The target is major sperm protein from Trichuris.

Target sequence: MTTPLEPLDVTPTELTYENDYSMNQLRKLILSNPSKDMFVVFKIKLSHRDLYQVTPSMGLISPAGKMTVDIVLRPFNWTANAAEKNRILIQALNVEEKPADLKEVFDQGQMPLDLKINVTLPPPAGN

Starting minibinder sequence: EEEEEFDFDFFFDIKNKNAAIAERAEEKLRELERLLARGGSYRYARAYRLYREARRYYRERYRRYEELLDLVFYDAD

Computed backbone of the complex, before any changes:
């Protein structure tokens, strides 16, 4: 397979938060569109939606452009079970022209590229 | 039936591979449609049906995996 089908580059590829879960913690993802002539439409999905506030949760990236997504971890009662298998999923599609409705792009049965970000929530300090 | 460990990495990889195969079949179908429009050949018509069947099969498998993803992933908004 020699044709690149990577509609989106994401940095970093994993997130680790501080082990103090008493206040909001911000991490940033930089989403870069490697195409020089197509747009990227993306949306963010979460395995643990209640723990995070994501801004923006959906967007459009111009050719060769980039966008920052803020991932805020909300305060919560940490348990090993709650911390396990925390993942952020980014779904991305290439489009040739700016769409009128970003949500509709994902509702048309297209097969987006899925990008996984693993999230590590270390055990809290003992005090 | 019982709660099993969800092997997300395996499932995620398979889902993406099914999508890639379906898209390759789509590209072949577009090429064959042009060839058939020019009067076509028996070989092109047979190849067309095989690629159409492959596209359908891998799109269906992708969709089934997407349904499973929706059980564990939620829109962020």
């Amino acid at each position: 397979m020699t044709t690149p089908l990577e509609p989106l580059d994401v940095t970093p590829t994993e997130l680790t938060y501080e082990n103090d879960y008493s206040m909001n913690q911000l991490r940033k993802l930089i989403l870069s569109n490697p195409s020089k002539d197509m747009f990227v439409v993306f949306k963010i999905k979460l395995s643990h939606r209640d723990l995070y506030q994501v801004t923006p949760s959906m967007g459009l990236i111009s050719p060769a452009g980039k966008m920052t997504v803020d991932i805020v971890l909300r305060p919560f009662n940490w348990t090993a079970n709650a911390a396990e298998k925390n993942r952020i999923l980014i779904q991305a599609l290439n489009v040739e022209e700016k769409p009128a409705d970003l949500k509709e792009v994902f509702d048309q049965g297209q097969m987006p590229l899925d990008l996984k970000i693993n999230v590590t929530l270390p055990p809290p300090a003992g005090n | 039936e019982e709660e099993e460990e969800f092997d997300f990495d395996f499932f995620f990889d398979i889902k993406n591979k099914n999508a890639a195969i379906a898209e390759r079949a789509e590209e072949k179908l577009r090429e064959l449609e042009r060839l058939l429009a020019r009067g076509g050949s028996y070989r092109y018509a047979r190849a067309y049906r095989l690629y159409r069947e492959a596209r359908r099969y891998y799109r269906e498998r992708y969709r089934r995996y997407e349904e499973l993803l929706d059980l564990v992933f939620y829109d962020a908004d």

All structures and outcomes here are computed predictions, untested by experiment.

## Variant 1: F8L and F73N

Q: If built, would the F8L and F73N variant bind better than the starting design, our first baseline?

A: Probably not; they are predicted to be even. In the binder's first helix, Leu8 keeps target Arg87 but loses Lys116. In its tail, Asn73 gives up the ring's contact with target Leu46 and Ser47 and hydrogen bonds to Arg87. New contacts from neighbouring tail residues may compensate. Neither edit is kept.

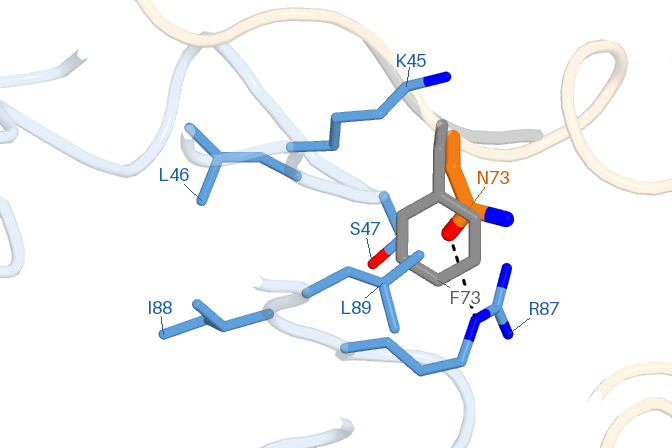
F73N beside target Lys45, Leu46, Ser47, Arg87 and Leu89, with the old side chain gray, the new one orange and target residues blue. The close-ups each come from a single predicted structure, whose polar contacts are dashed; the description keeps to bonds found in a majority of the models.

## Variant 2: F8L, N16S, R24N and Y44R

Q: Do F8L, N16S, R24N and Y44R together strengthen, weaken or preserve binding?

A: They weaken it, by this prediction. The variant cannot be placed reliably on the target, so its contacts are unknown. Previously, binder Phe8 lay against target Arg87 and Lys116, Asn16 and Arg24 only grazed the target, and Tyr44, in the second helix, made no lasting contact. No single edit can be blamed, and all are dropped.

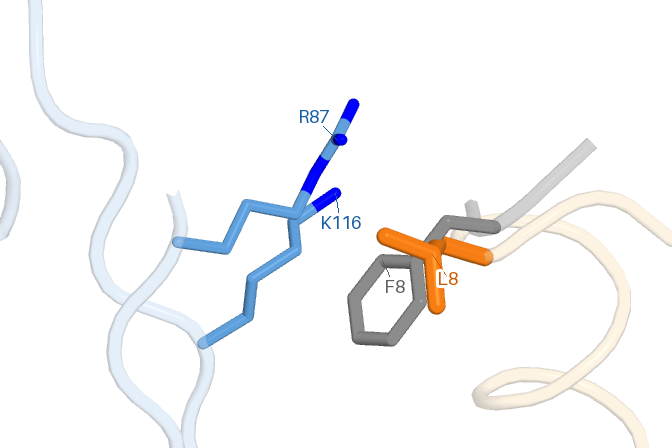
F8L with target Arg87 and Lys116.

## Variant 3: E23L and E27V

Q: Do E23L and E27V weaken binding?

A: No, they are predicted to strengthen it. In the binder's first helix, Glu23 only brushed target Met111, whereas Leu23 rests against Leu5. Position 27 has no stable contact either way. Binder Lys15 and Asn16 gain contacts along target Met111 to Leu113, while binder Ala22 and Arg59 lose Met111. Leucine plausibly suits this nonpolar patch better than a charge, though neither edit is tried alone. Both enter the baseline.

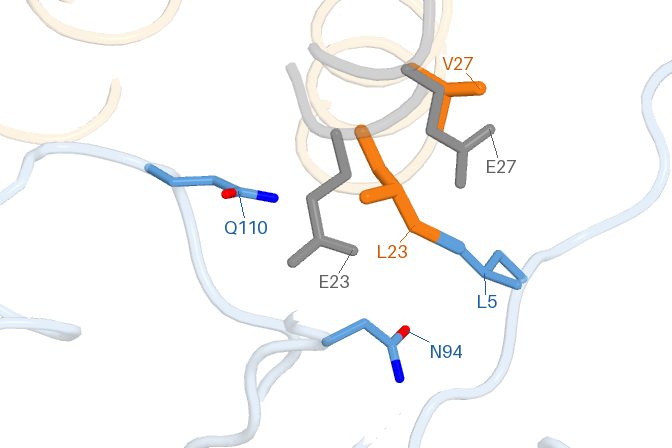
E23L and E27V near target Leu5, Asn94 and Gln110, with the old binder laid onto the new pose.

## Variant 4: A19R

Q: Is complex formation favoured or disfavoured by A19R?

A: Strongly favoured, the prediction says. Ala19, in the binder's first helix, touched only target Met111. Arg19 lies along target Met111, Pro112 and Leu113 and hydrogen bonds to the backbone of Pro4, Leu5 and Met111. The binder shifts, bringing its Ala22 and Leu23 against target Met111 in place of its Lys15 and Asn18, and its Arg59 bonds to the backbone of target Gly109.

Arginine's long stem can cover nonpolar surface while its tip donates hydrogen bonds to backbone carbonyls, so the gain probably comes from bridging separate stretches of the target. A19R joins the baseline.

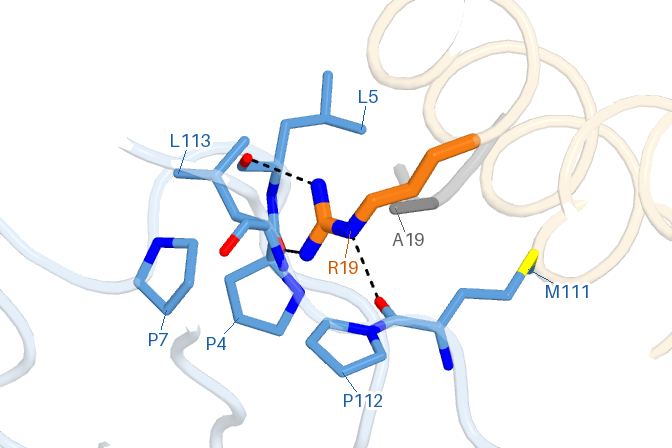
A19R among target Pro4, Leu5, Pro7, Met111, Pro112 and Leu113.

## Variant 5: N16S

Q: Would an N16S variant beat the baseline at binding?

A: Probably not; the prediction is a tie. Asn16, in the binder's first helix, hydrogen bonds to the backbone of target Asp114, and the shorter serine loses that link. Binder Arg19 rearranges and gains a salt bridge to target Glu6, perhaps offsetting the loss. Asn16 stays.

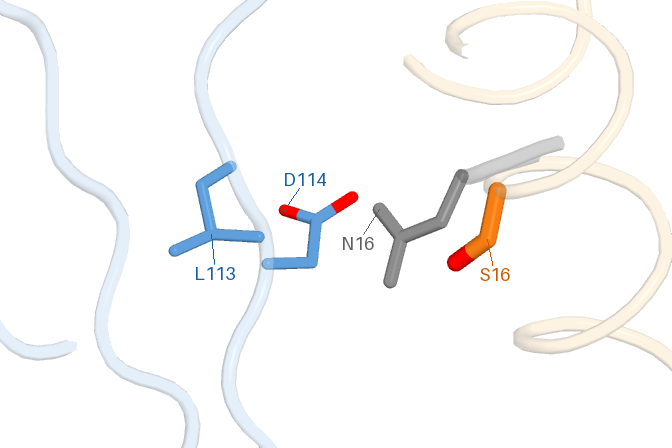
N16S beside target Leu113 and Asp114.

## Variant 6: E4P

Q: What is the best estimate for E4P: stronger, weaker or preserved binding?

A: Preserved, as modelled. Glu4, in the binder's opening loop, only skims target Lys85, and proline makes no lasting contact, so little seems to be at stake. The edit is left out.

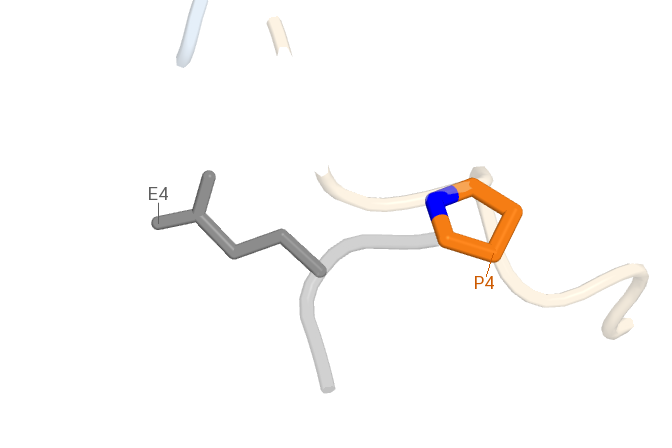
E4P, with the old binder laid onto the new pose and no target residue near enough to draw.

## Variant 7: E4I, F12Y, L23Y and E26T

Q: Does combining E4I, F12Y, L23Y and E26T weaken binding?

A: No, predicted binding looks unaffected. In the binder's first helix, Tyr12 keeps target Leu89 and Lys116, adds Asp114 and Leu115, and hydrogen bonds to the backbone there. Binder Tyr23 covers target Thr3, Leu5 and Met111 just as leucine did, while positions 4 and 26 are unengaged. Extra contacts need not mean a better design, and the baseline stands.

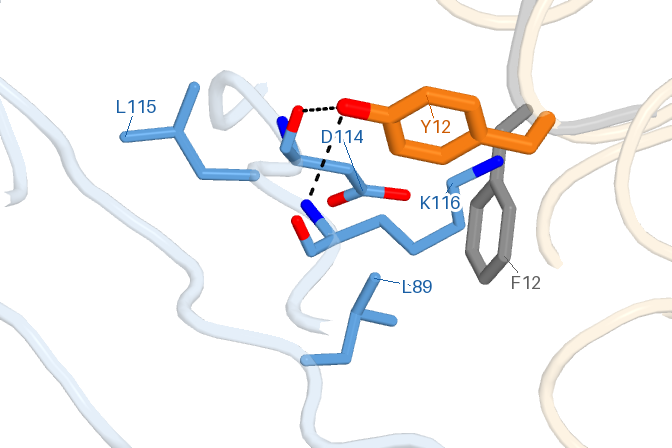
F12Y with target Leu89, Asp114, Leu115 and Lys116.

## Variant 8: Y74W

Q: Does Y74W favour or disfavour complex formation?

A: Neither, by this prediction. Like tyrosine, Trp74 in the binder's tail leans on target Arg49 and pairs backbone to backbone with Leu46. That hydrogen bond needs no particular side chain, which may be why a larger ring adds nothing. The edit is not kept.

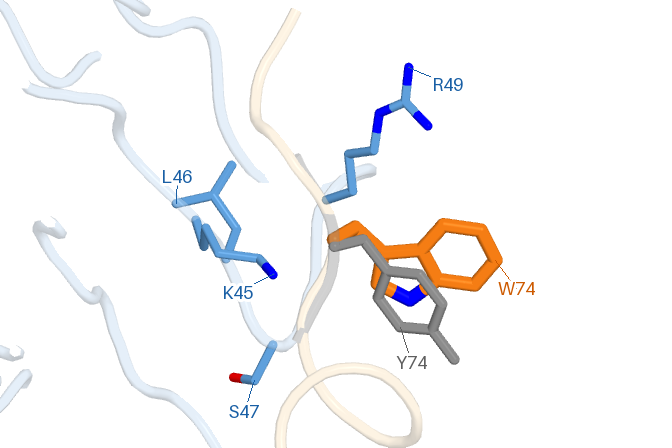
Y74W beside target Lys45, Leu46, Ser47 and Arg49.

## Variant 9: E2D and Y74E

Q: Assuming the E2D and Y74E variant were built, would it outbind the baseline?

A: Probably not; they are expected to be even. Binder position 2 stays free of the target. In the tail, Glu74 retains tyrosine's contacts and adds a salt bridge with target Arg49. Charge pairs often gain little when water competes for them, as may happen here. The baseline is unchanged.

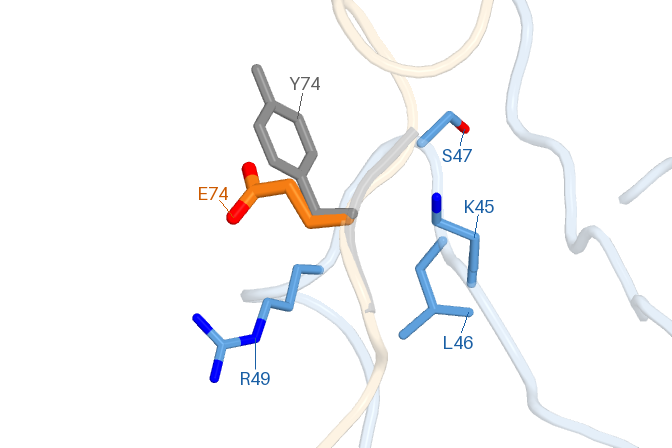
Y74E beside target Lys45, Leu46, Ser47 and Arg49.

## Variant 10: F8Q, A22L, E66I and V72L

Q: Would F8Q, A22L, E66I and V72L strengthen, weaken or preserve binding?

A: Weaken it greatly, by the computed estimate. In the binder's first helix, Gln8 still meets target Arg87, now with a hydrogen bond, and Leu22 still meets target Met111. In the second, Ile66 loses a faint touch on target Gln91, and Leu72 remains marginal.

Binder Arg59 lets go of target Gly109 and Met111. Crowding by the larger Leu22 is one possibility, but the contacts do not really explain so large a drop or single out an edit. All are discarded.

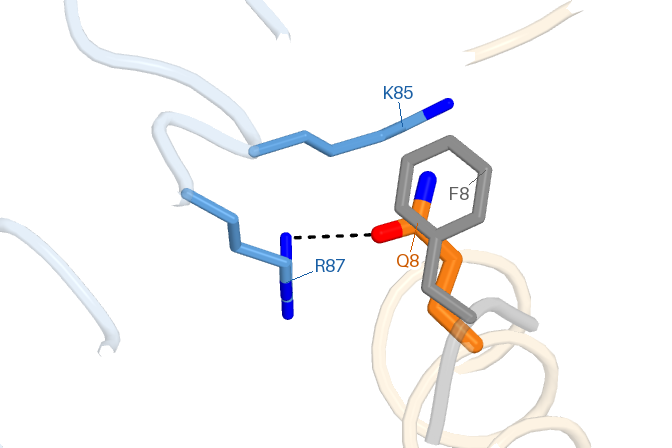
F8Q near target Lys85 and Arg87.

## Variant 11: A20E

Q: Does A20E weaken binding?

A: No, modelled binding is about the same. Ala20, in the binder's first helix, hardly reaches target Leu5, and glutamate finds no stable partner. The position seems peripheral enough to tolerate a charge. Ala20 stays.

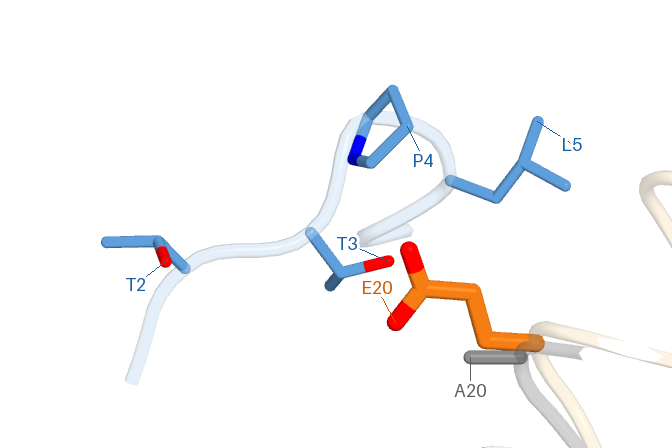
A20E near target Thr2, Thr3, Pro4 and Leu5.

## Variant 12: R24N and E66A

Q: Is the complex favoured or disfavoured by R24N with E66A?

A: Neither; its predicted formation is unaffected. Asn24, in the binder's first helix, just reaches target Leu5, while Ala66, in the second, gives up a glancing contact with target Gln91. Both contacts are probably too slight to matter. Neither edit is adopted here.

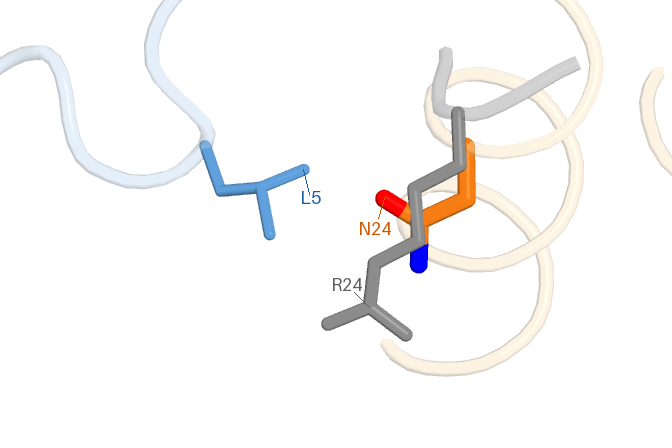
R24N near target Leu5.

## Variant 13: N16K and D77E

Q: Would a variant carrying N16K and D77E bind better than the baseline?

A: Probably not; they are modelled as level. Binder Lys16, like serine earlier, loses the bond to the backbone of target Asp114. At the binder's end, Glu77 turns a faint contact with target Ser57 into a backbone hydrogen bond. These changes may cancel, or each may be minor. The baseline holds.

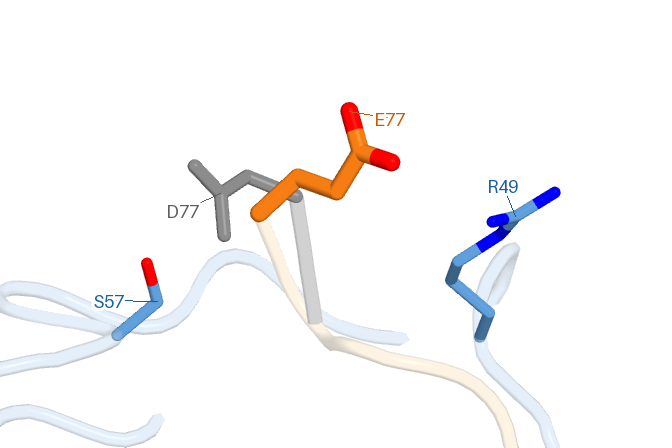
D77E with target Arg49 and Ser57.

## Variant 14: G39A

Q: Is G39A likely to strengthen, weaken or preserve binding?

A: Preserve it, by this prediction. Position 39 sits in the loop between the binder's helices, where neither glycine nor alanine engages the target. Binder Val27 picks up target Thr2 without evident benefit. Gly39 stays.

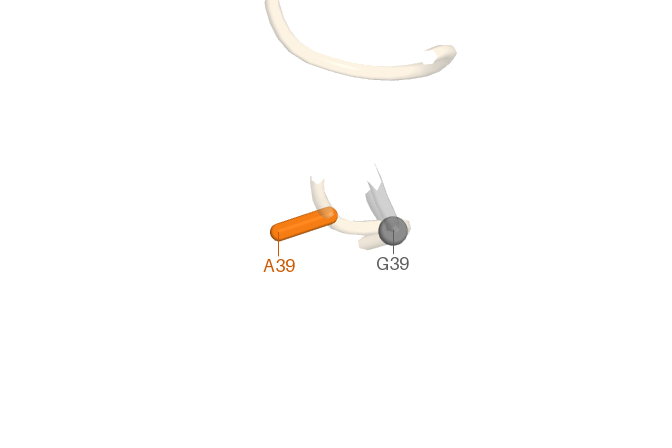
G39A, with no target residue close enough to draw.

## Variant 15: E4R

Q: Does E4R weaken binding?

A: No, computed binding looks unchanged. Arg4, in the binder's opening loop, loses glutamate's light touch on target Lys85. Since even reversing the charge makes no clear difference, that pairing probably contributes little. The edit is dropped.

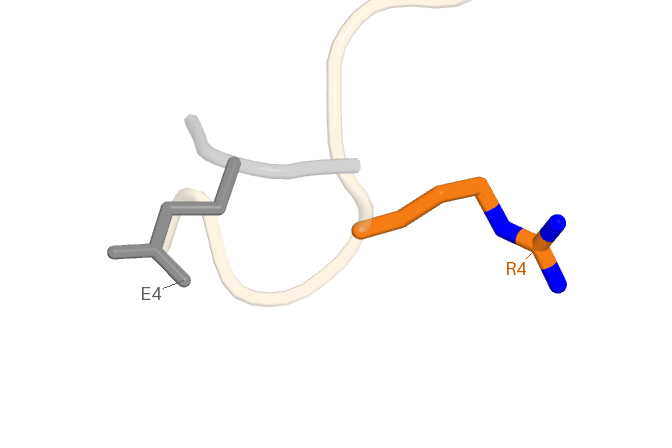
E4R, with the old binder laid onto the new pose and no target residue within drawing range.

## Variant 16: F12I, K17E, R24N and Y74E

Q: Do F12I, K17E, R24N and Y74E favour or disfavour complex formation?

A: They favour it, according to the prediction. In the binder's first helix, Ile12 keeps phenylalanine's contacts with target Leu89 and Lys116, and binder Asp9 now also nestles against that lysine. Binder Glu17 and Asn24 have no lasting contact, and Glu74 holds target Leu46 and Arg49 as tyrosine did.

R24N and Y74E each appeared in an earlier tie, which hints at F12I, K17E or the combination, but these similar contacts leave the cause open. All four edits enter the baseline.

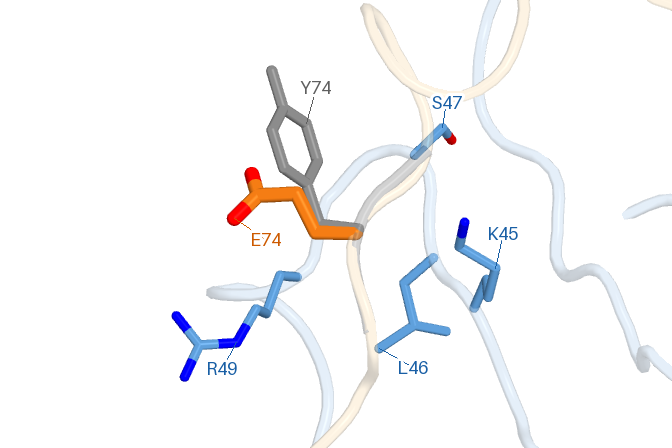
Y74E with target Lys45, Leu46, Ser47 and Arg49.

## Variant 17: K28R and D75E

Q: If built, would the K28R and D75E variant beat the baseline at binding?

A: Probably not; a tie is predicted. Binder position 28, in the first helix, remains out of contact. In the tail, Glu75 keeps the salt bridge to target Lys43 and also reaches Lys45, suggesting that either acid serves. Neither edit is kept.

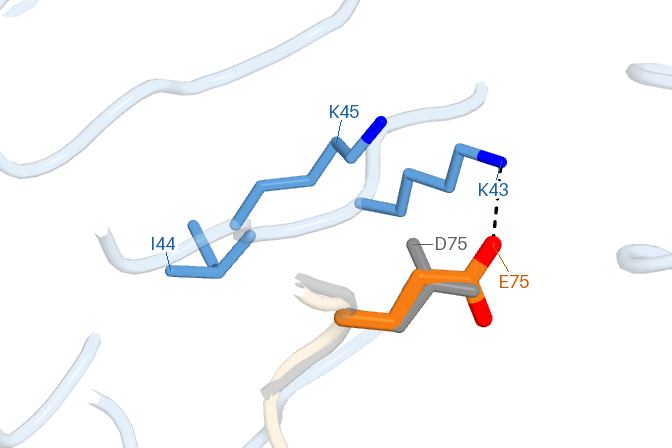
D75E beside target Lys43, Ile44 and Lys45.

## Variant 18: E1V

Q: By the best estimate, does E1V strengthen, weaken or preserve binding?

A: It is predicted to preserve it. The binder's first residue has no settled contact as glutamate or valine, so its chemistry probably matters little. The baseline stays.

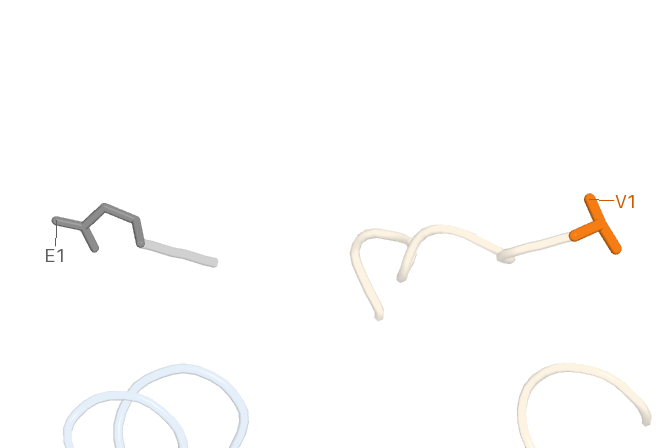
E1V, with the old binder laid onto the new pose and no target residue near enough to show.

## What the target wants

The best design is variant 16, which carries F12I, K17E, A19R, E23L, R24N, E27V and Y74E and is predicted to bind far better than the start.

Final sequence: EEEEEFDFDFFIDIKNENRAIALNAEVKLRELERLLARGGSYRYARAYRLYREARRYYRERYRRYEELLDLVFEDAD

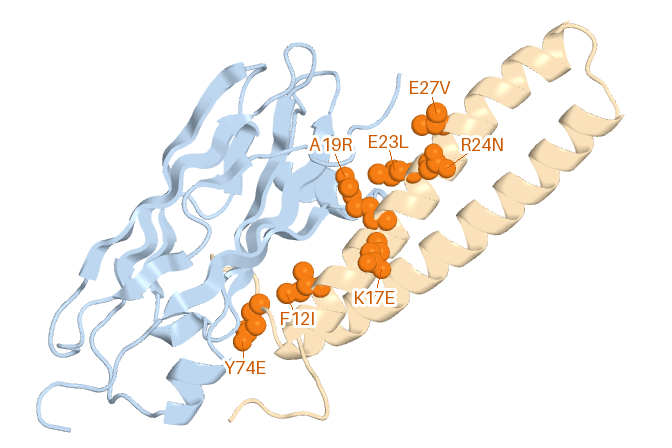
The final complex, with the target pale blue, the binder pale orange and side chains that differ from the start as orange spheres.

The predictions most clearly favour arginine at binder position 19, where it links the backbone of target Pro4 and Leu5 to the stretch from Met111 to Leu113. Around it they favour nonpolar packing: binder Leu23, or possibly tyrosine, against target Thr3, Leu5 and Met111, with binder Ala22 and Tyr62 also covering that methionine. Binder position 12 suits a hydrophobic side chain against target Leu89 and Lys116, isoleucine in the best design.

The binder's tail supplies another modelled anchor. Its Phe73 lies across target Lys45 to Ser47, Arg87 and Leu89, although a variant with asparagine there tied. Binder positions 74 and 76 pair with the backbone of target Leu46 and Ile44, and position 74 accepts aromatic or acidic side chains. Complementary charges complete the interface: binder Asp9 with target Arg87 and Lys116, binder Lys15 with target Asp114, and binder Asp70 and Asp75 with target Lys45 and Lys43, respectively.

The predictions offer little reward for editing the binder's opening loop or adding hydrogen bonds at the rim. They argue against combining F8Q, A22L, E66I and V72L, and against combining F8L, N16S, R24N and Y44R. In the latter set, Y44R is the main suspect, but only because its companions are tolerated in other variants.